The target is a DUF1439 domain-containing protein from Gallionella sp.

Target sequence: MPHEYLVTHAKLDEKLERSFPIHRELGQGLFSTTIDVPELGFGAAQNRISLTSGFSVHSVLSNDMRGRFVMTFALRYDAIQHAIFLQDTRFESLKIEPENTYAEVLRAALDRVLDAYLTENPLYRFRSDELHFAGTDIEITGIEVATDGIRLKLAPKPQPH

Starting binder sequence: NETEEEKEEKEKKKQGLFKRLLKKYKKKKKKGEAGDIEIEIDEEDQEYASLMGDEDMEKLKKFIKSLDD

Predicted complex (target, then binder):
């Protein structure tokens, strides 16, 4: 039985590519945005994941805009759903072009919408056959950011009396 | 079939309207007015507001009010 399991960068990218692009309305419906497939970064020293993505914005108030954001997160494993979630969101940067009067308010609205979407949907959900090891019941005892993916710590479950 | 110049002029007017309404809202809020602050469209605003439909104007007012939340 292995003591750890690595969810690779490639597997995480594959999951993101199936979930994105996403479309959201902002500002009480005044803006519509399309958010592109994010690029993952692995901050092993800080134990945080980064997501970097571009987005486009359409509105009756303005000509089309484009932007990019960087967000970082801590990891959480949900044993009931058998899934990795993001939590503890930090909005590191956001830039919108062309510069206009809406940029600050769009930043606030995007922060709210992206935080909700990215923390409420799993980053990765395990298939039922991914964590089975020769009939051994497994407990996840830890999760951490690695340089090349996400590392889960594994232990045998205590046997009930 | 709008020209590029016509599009830019309309966008400039809409940004001006946004700025004016936001300024009016903030001014009333600083005065400490209680309750639901009404954003009023005066005669000077009316020309710019004509670039918006009634529904979009209500969305704009709601959006401005939401910026304080």
């Amino acid at each position: 039985m292995p003591h750890e399991y690595l969810v690779t960068h490639a597997k995480l990218d594959e999951k993101l590519e199936r979930s994105f692009p996403i479309h959201r309305e902002l500002g009480q419906g005044l803006f519509s945005t399309t958010i592109d497939v994010p690029e993952l970064g692995f901050g092993a020293a800080q134990n945080r994941i980064s997501l970097t993505s571009g987005f486009s914005v359409h509105s009756v108030l303005s000509n089309d805009m484009r932007g990019r954001f960087v967000m970082t997160f801590a990891l959480r494993y949900d044993a009931i759903q058998h899934a990795i979630f993001l939590q503890d969101t930090r909005f590191e940067s956001l830039k919108i072009e062309p510069e206009n009067t809406y940029a600050e308010v769009l930043r606030a609205a995007l922060d709210r919408v992206l935080d909700a979407y990215l923390t409420e949907n799993p980053l990765y959900r395990f298939r039922s056959d991914e964590l089975h090891f020769a009939g051994t019941d497994i407990e996840i005892t830890g999760i951490e950011v690695a340089t090349d993916g996400i590392r889960l710590k594994l232990a045998p479950k205590p046997q009930p009396h | 079939n709008e020209t590029e110049e016509e599009k830019e002029e309309k966008e400039k007017k809409k940004q001006g309207l946004f700025k004016r309404l936001l300024k009016k809202y903030k001014k009333k809020k600083k005065k400490g007015e209680a309750g639901d602050i009404e954003i009023e469209i005066d005669e000077e605003d009316q020309e710019y507001a004509s670039l918006m439909g009634d529904e979009d104007m209500e969305k704009l007012k709601k959006f401005i009010k939401s910026l304080d939340d």

All structures and binding effects described here are predicted by computation, and none has been measured.

Q: The starting binder is the first parent, the design against which a mutant is judged. Its L60, in helix 3, rests against the target's L30 and L61. What does the replacement L60K do?

A: It is predicted to be deleterious, and the parent stays. The model cannot place this mutant reliably, probably because a charged side chain is a poor partner for two leucines.

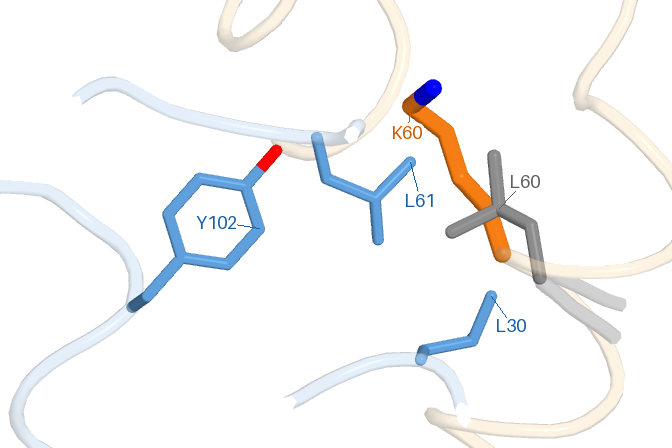
L60K near target L30, L61 and Y102, with the old side chain gray, the new one orange and target residues blue. Throughout, dashed lines are the polar contacts of just the one model drawn; the description keeps to bonds found in a majority of the models.

Q: Binder E11, in helix 1, touches the target's loop residues S62 and N63 and hydrogen bonds to N63. How does E11F fare?

A: Predicted binding is improved, and E11F becomes the parent. The ring gives up the hydrogen bonds but touches target L61 as well as S62 and N63. Elsewhere, binder E8 bonds to N63 and binder F18 reaches target V105. Covering the greasy L61 likely pays, especially with N63 still bonded.

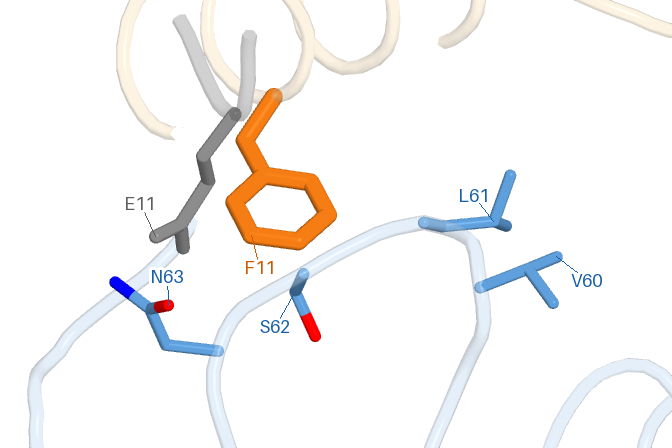
E11F beside target V60, L61, S62 and N63.

Q: In this parent, binder L60 leans on the target's strand residue L30. What happens with L60E?

A: The modelled interaction gets weaker, so L60 stays. The glutamate only grazes target L30 and Y102. With both charges disfavored, the site appears to want a nonpolar side chain.

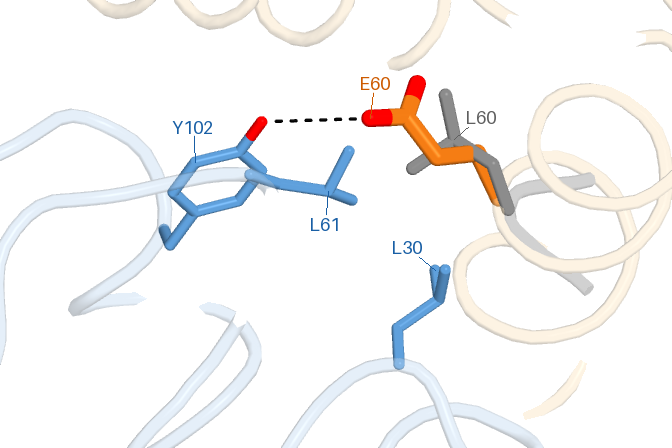
L60E with target L30, L61 and Y102.

Q: Binder K59, in helix 3, lies along target Q28 and L30. What is the effect of K59V?

A: The mutant is much less likely to bind, by the model, and is dropped. No dependable complex emerges. Valine may be too short to span both residues, and it also removes a positive charge.

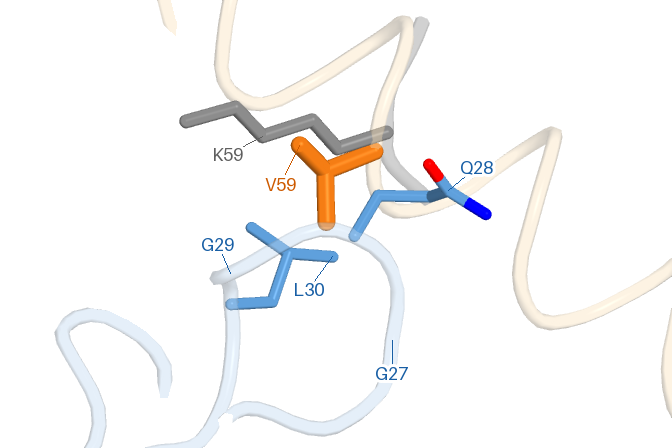
K59V overlaid on the parent's pose, near target G27, Q28, G29 and L30.

Q: How does K59I, with a larger hydrophobic side chain, do in place of the lysine against target Q28 and L30?

A: Predicted binding is sharply reduced, and the parent stands. The placement is again uncertain, so an extra carbon is no remedy. Both valine and isoleucine branch close to the backbone, which may suit this helix less than lysine's flexible chain.

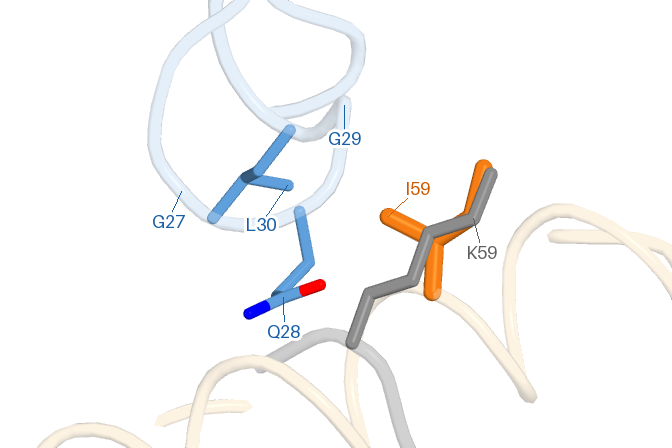
K59I with target G27, Q28, G29 and L30.

Q: Binder Q15, in helix 1, hydrogen bonds to target T101 and touches Y102, where a loop enters a helix. What follows from Q15W?

A: It is predicted to be strongly deleterious and is not kept. The model finds no convincing arrangement. Tryptophan probably crowds the site and cannot reproduce glutamine's hydrogen bond.

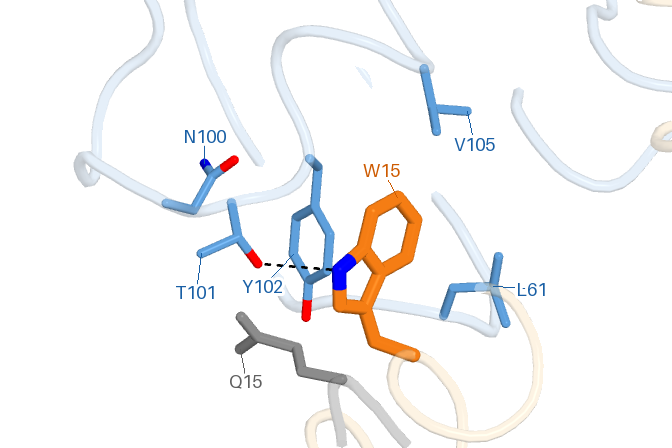
Q15W among target L61, N100, T101, Y102 and V105.

Q: Binder K14 bonds to the backbone of target V60 and touches L61, binder F18 meets T101, Y102 and V105, and binder K59 contacts Q28 and L30. What do K14E, F18W and K59R do together?

A: The modelled interaction gets much weaker, and all three are discarded. The complex cannot be modelled with confidence. Glutamate cannot donate lysine's hydrogen bond, and tryptophan may be too bulky, but no single replacement can be blamed.

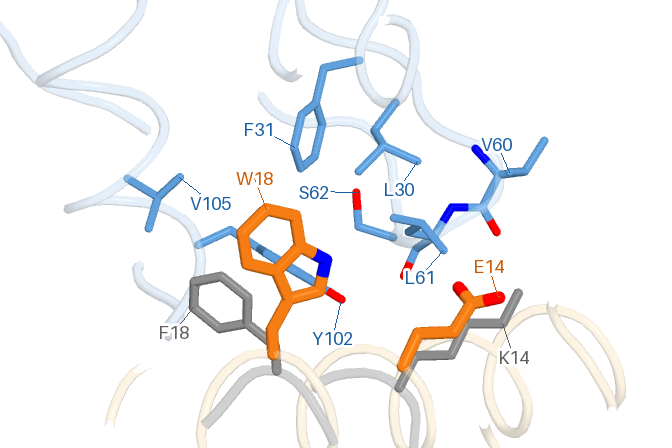
F18W and K14E with target L30, F31, V60, L61, S62, Y102 and V105.

Q: K59Q puts a neutral, polar side chain where the binder's lysine meets target Q28 and L30. How does it compare?

A: Predicted binding is greatly reduced, so K59 remains. Here too the binder has no reliable placement. Glutamine does not branch near the backbone, so branching cannot be the whole story. Lysine's length or charge likely matters, though its contacts do not show which.

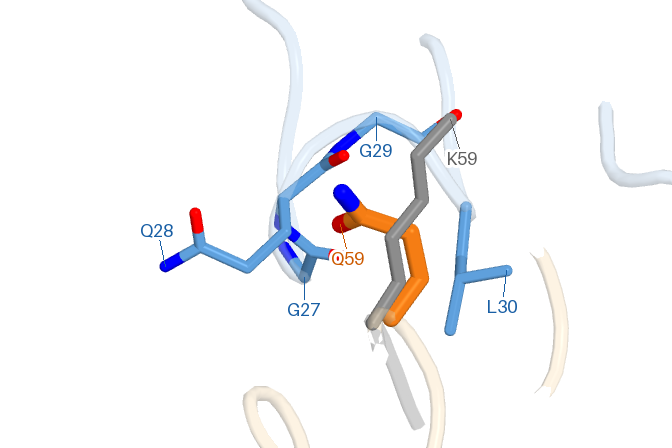
K59Q overlaid on the parent's pose, beside target G27, Q28, G29 and L30.

Q: Binder K19 touches target T101, binder K59 touches Q28 and L30, and binder L67, near the chain's end, touches V105. What comes of K19Y, K59R and L67E combined?

A: The combination is predicted to be deleterious, and the parent is retained. Y19 still touches T101, while R59 keeps lysine's partners and bonds to the Q28 backbone. E67 touches target V105, A108 and A109, bonds to the A109 backbone and forms a salt bridge with R112. These gains do not explain the result, although exposed polar contacts often add little because water competes for them.

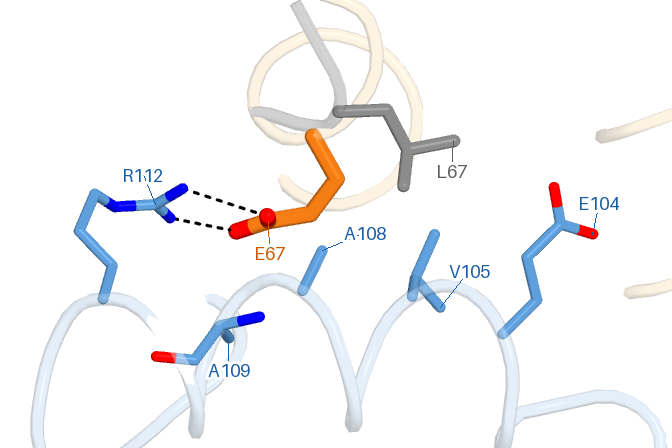
L67E with target E104, V105, A108, A109 and R112.

Q: Binder F18, in helix 1, sits against target T101, Y102 and V105. What does adding a hydroxyl through F18Y do?

A: The mutant is more likely to bind, by the model, and becomes the parent. Tyrosine keeps T101 and Y102, loses V105 and shows no new hydrogen bond, so the contacts leave the gain unexplained.

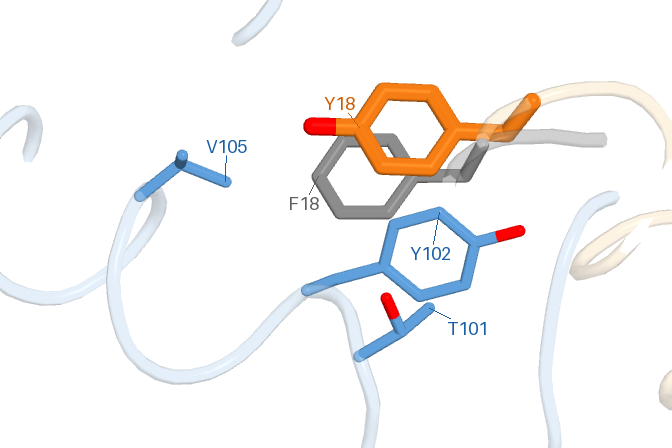
F18Y beside target T101, Y102 and V105.

Q: Binder L22, in helix 1, has no consistent partner on the target. What is the result of L22K?

A: It is predicted to be highly deleterious, and L22 is kept. The model no longer settles on a complex. No lost contact accounts for this, but the leucine may help hold the binder's own helices in position.

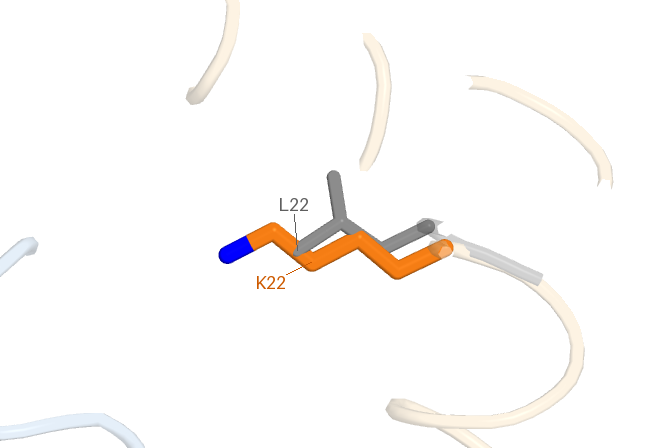
L22K overlaid on the parent's pose, with no target residue near enough to draw.

Q: Binder E8 hydrogen bonds to target N63, binder Y18 touches T101 and Y102, and binder L67 touches V105. How do E8N, Y18L and L67V fare together?

A: Predicted binding is markedly reduced, and none is carried forward. N8 preserves the bond to N63, but L18 only brushes target L61 and V67 makes no lasting contact. The two smaller side chains probably leave the target's helix poorly covered, though their effects cannot be separated.

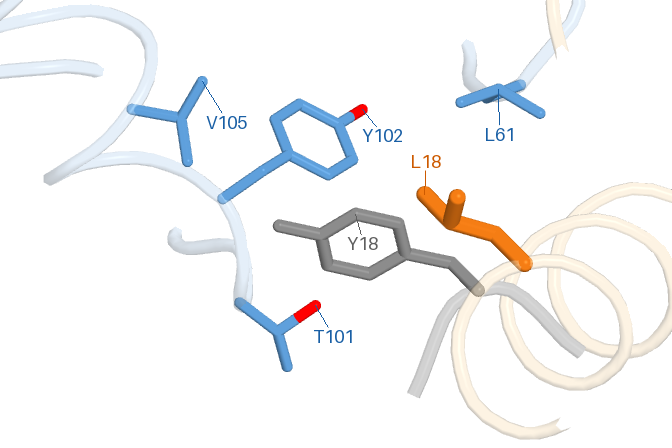
Y18L with target L61, T101, Y102 and V105.

Q: Binder F11 covers target L61, S62 and N63. What does F11G do?

A: The modelled interaction gets far weaker, and F11 stays. Glycine hardly reaches L61. Binder Q15 gains a bond to the target's T101 backbone and binder L60 meets L61, but these evidently do not compensate. Losing the ring likely uncovers the loop, and glycine may also loosen helix 1.

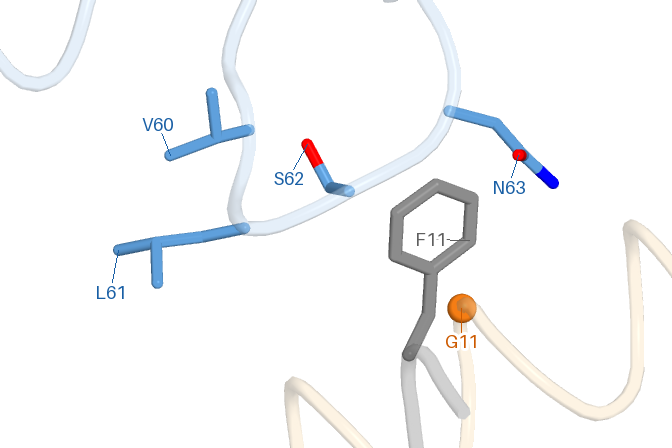
F11G near target V60, L61, S62 and N63.

Q: Binder Q15 touches target T101 and Y102, binder K28 has no regular target contact, and binder F63, in helix 3, meets G27, L30, F31 and V105. What happens with Q15E, K28A and F63M?

A: The set is predicted to be beneficial and makes the new parent. E15 touches target N100, T101 and Y102, hydrogen bonding to T101's side chain and backbone and, through a backbone bond, to Y102. M63 keeps all of phenylalanine's partners, and A28 stays out of the interface. Binder K26 gains a salt bridge to target E104, binder L67 also reaches E104, and binder K59 touches Q28. Glutamate plausibly suits the start of a helix, where backbone amides need acceptors, but the credit belongs to the set.

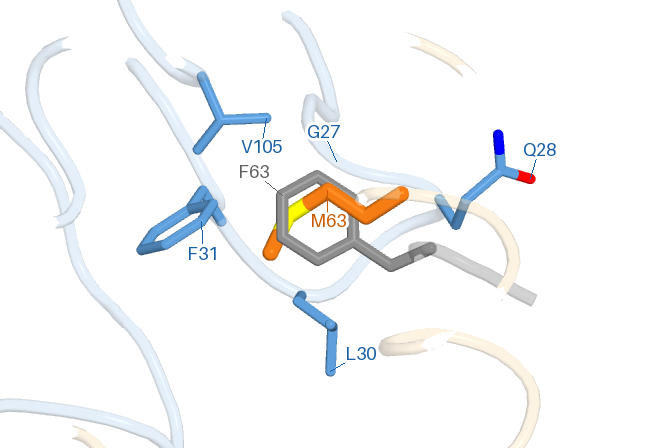
F63M among target G27, Q28, L30, F31 and V105.

Q: Binder L60 touches only target L30 in this parent. What does L60V bring?

A: Predicted binding is improved, and L60V joins the parent. Although smaller, the valine contacts both target L30 and L61. It keeps the nonpolar character that lysine and glutamate lacked, and may let the surfaces fit more closely.

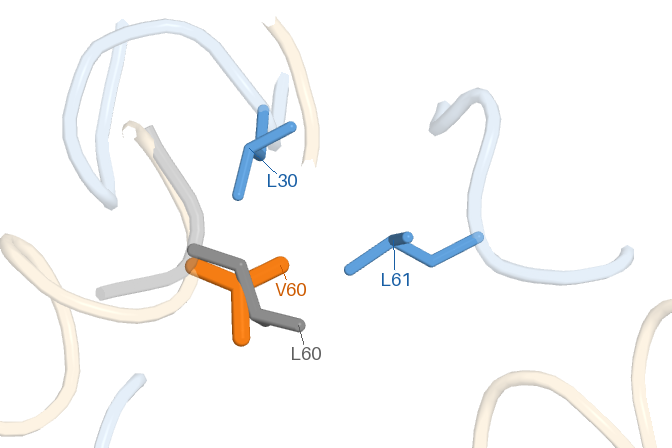
L60V with target L30 and L61.

Q: Binder Y18 lies against target T101 and Y102. How does Y18E fare?

A: The mutant is far less likely to bind, by the model, so Y18 remains. Its position on the target becomes uncertain. Glutamate presumably removes useful aromatic surface and brings a charge toward a largely nonpolar patch.

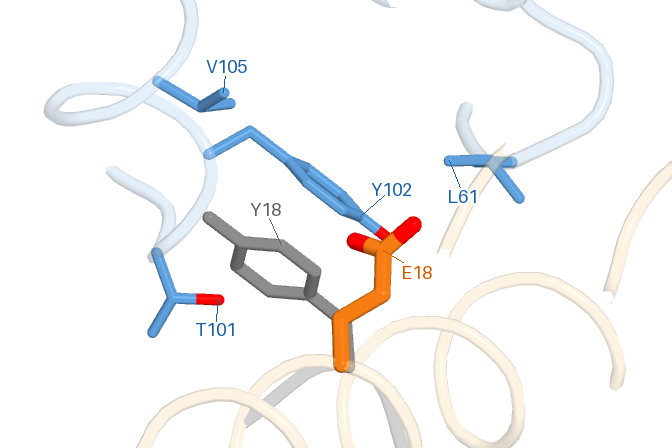
Y18E overlaid on the parent's pose, near target L61, T101, Y102 and V105.

Q: Binder L22 now just skims target E104. What is the effect of L22Y?

A: It is predicted to be deleterious, and the parent stands. Tyrosine hydrogen bonds to E104, but binder K26 loses its salt bridge to that residue. This may be a poor exchange, and the ring may also disturb the binder's internal packing.

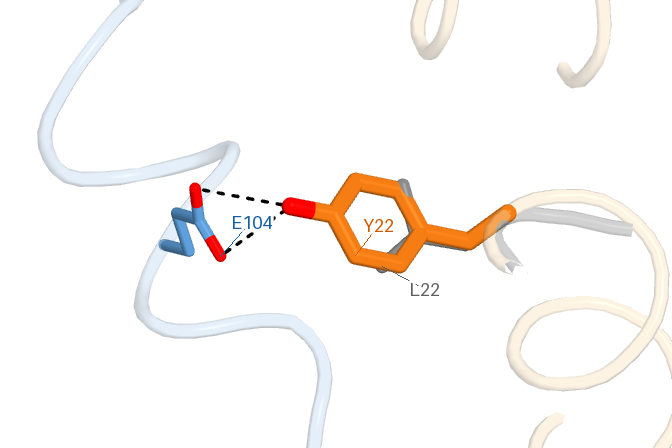
L22Y beside target E104.

Q: Binder F11 touches target L61, S62 and N63, binder Y18 touches T101 and Y102, and binder E58 has no persistent target partner. What do F11E, Y18F and E58D do together?

A: The modelled interaction gets weaker, and the parent is kept. E11 recovers its bonds to N63 but leaves L61, F18 regains target V105, and D58 remains uninvolved. Binder K59 bonds to the target's Q28 backbone, while binder M63 loses target L30. Undoing two replacements that each helped alone is the likely cause, though E58D may contribute.

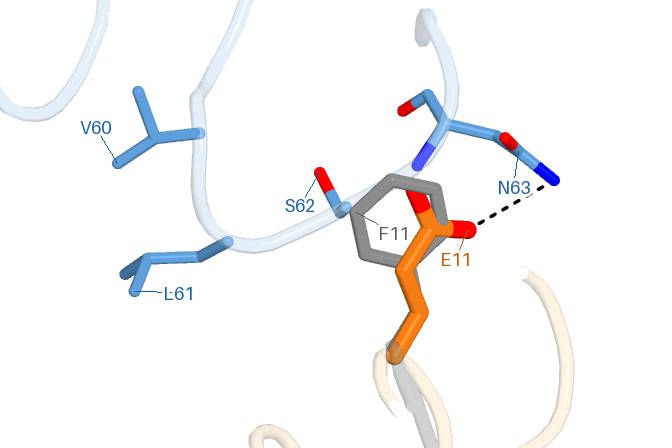
F11E with target V60, L61, S62 and N63.

The best design carries E11F, Q15E, F18Y, K28A, L60V and F63M. Its predicted binding is much improved over the start, and its interface is modelled with confidence.

Final binder sequence: NETEEEKEEKFKKKEGLYKRLLKKYKKAKKKGEAGDIEIEIDEEDQEYASLMGDEDMEKVKKMIKSLDD

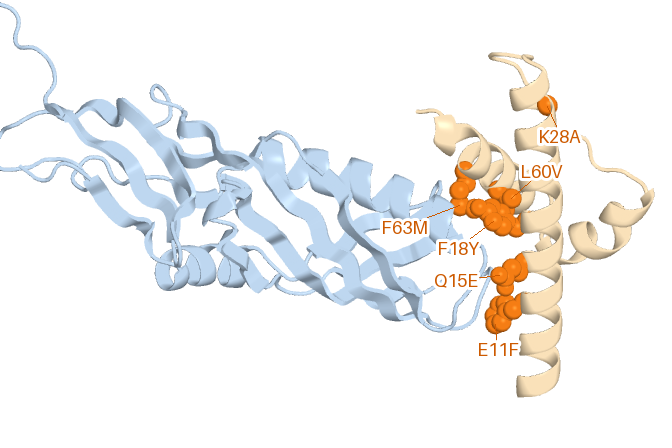
The whole final complex, with the target pale blue, the binder pale orange and side chains that differ from the start as orange spheres.

The predictions favor a binder that covers the target's hydrophobic L30, L61, Y102 and V105 with helices 1 and 3. They favor phenylalanine at binder position 11 over the L61 to N63 loop, tyrosine at 18 against T101 and Y102, and a compact nonpolar valine at 60 between L30 and L61. Methionine at 63 fits against L30, F31 and V105, and glutamate at 15 bonds around T101, though these two were tested only together, along with K28A.

Around this core, the favored design keeps binder K59 along target Q28 and L30, K14 bonded to the target's V60 backbone, K26 paired with E104, L67 on V105, and leucine at 22 despite its minimal target contact. The predictions disfavor a charge at binder position 60, glutamate at 18, glycine at 11, tryptophan at 15, lysine or tyrosine at 22, and valine, isoleucine or glutamine at 59. Extra hydrogen bonds or salt bridges do not by themselves ensure better predicted binding.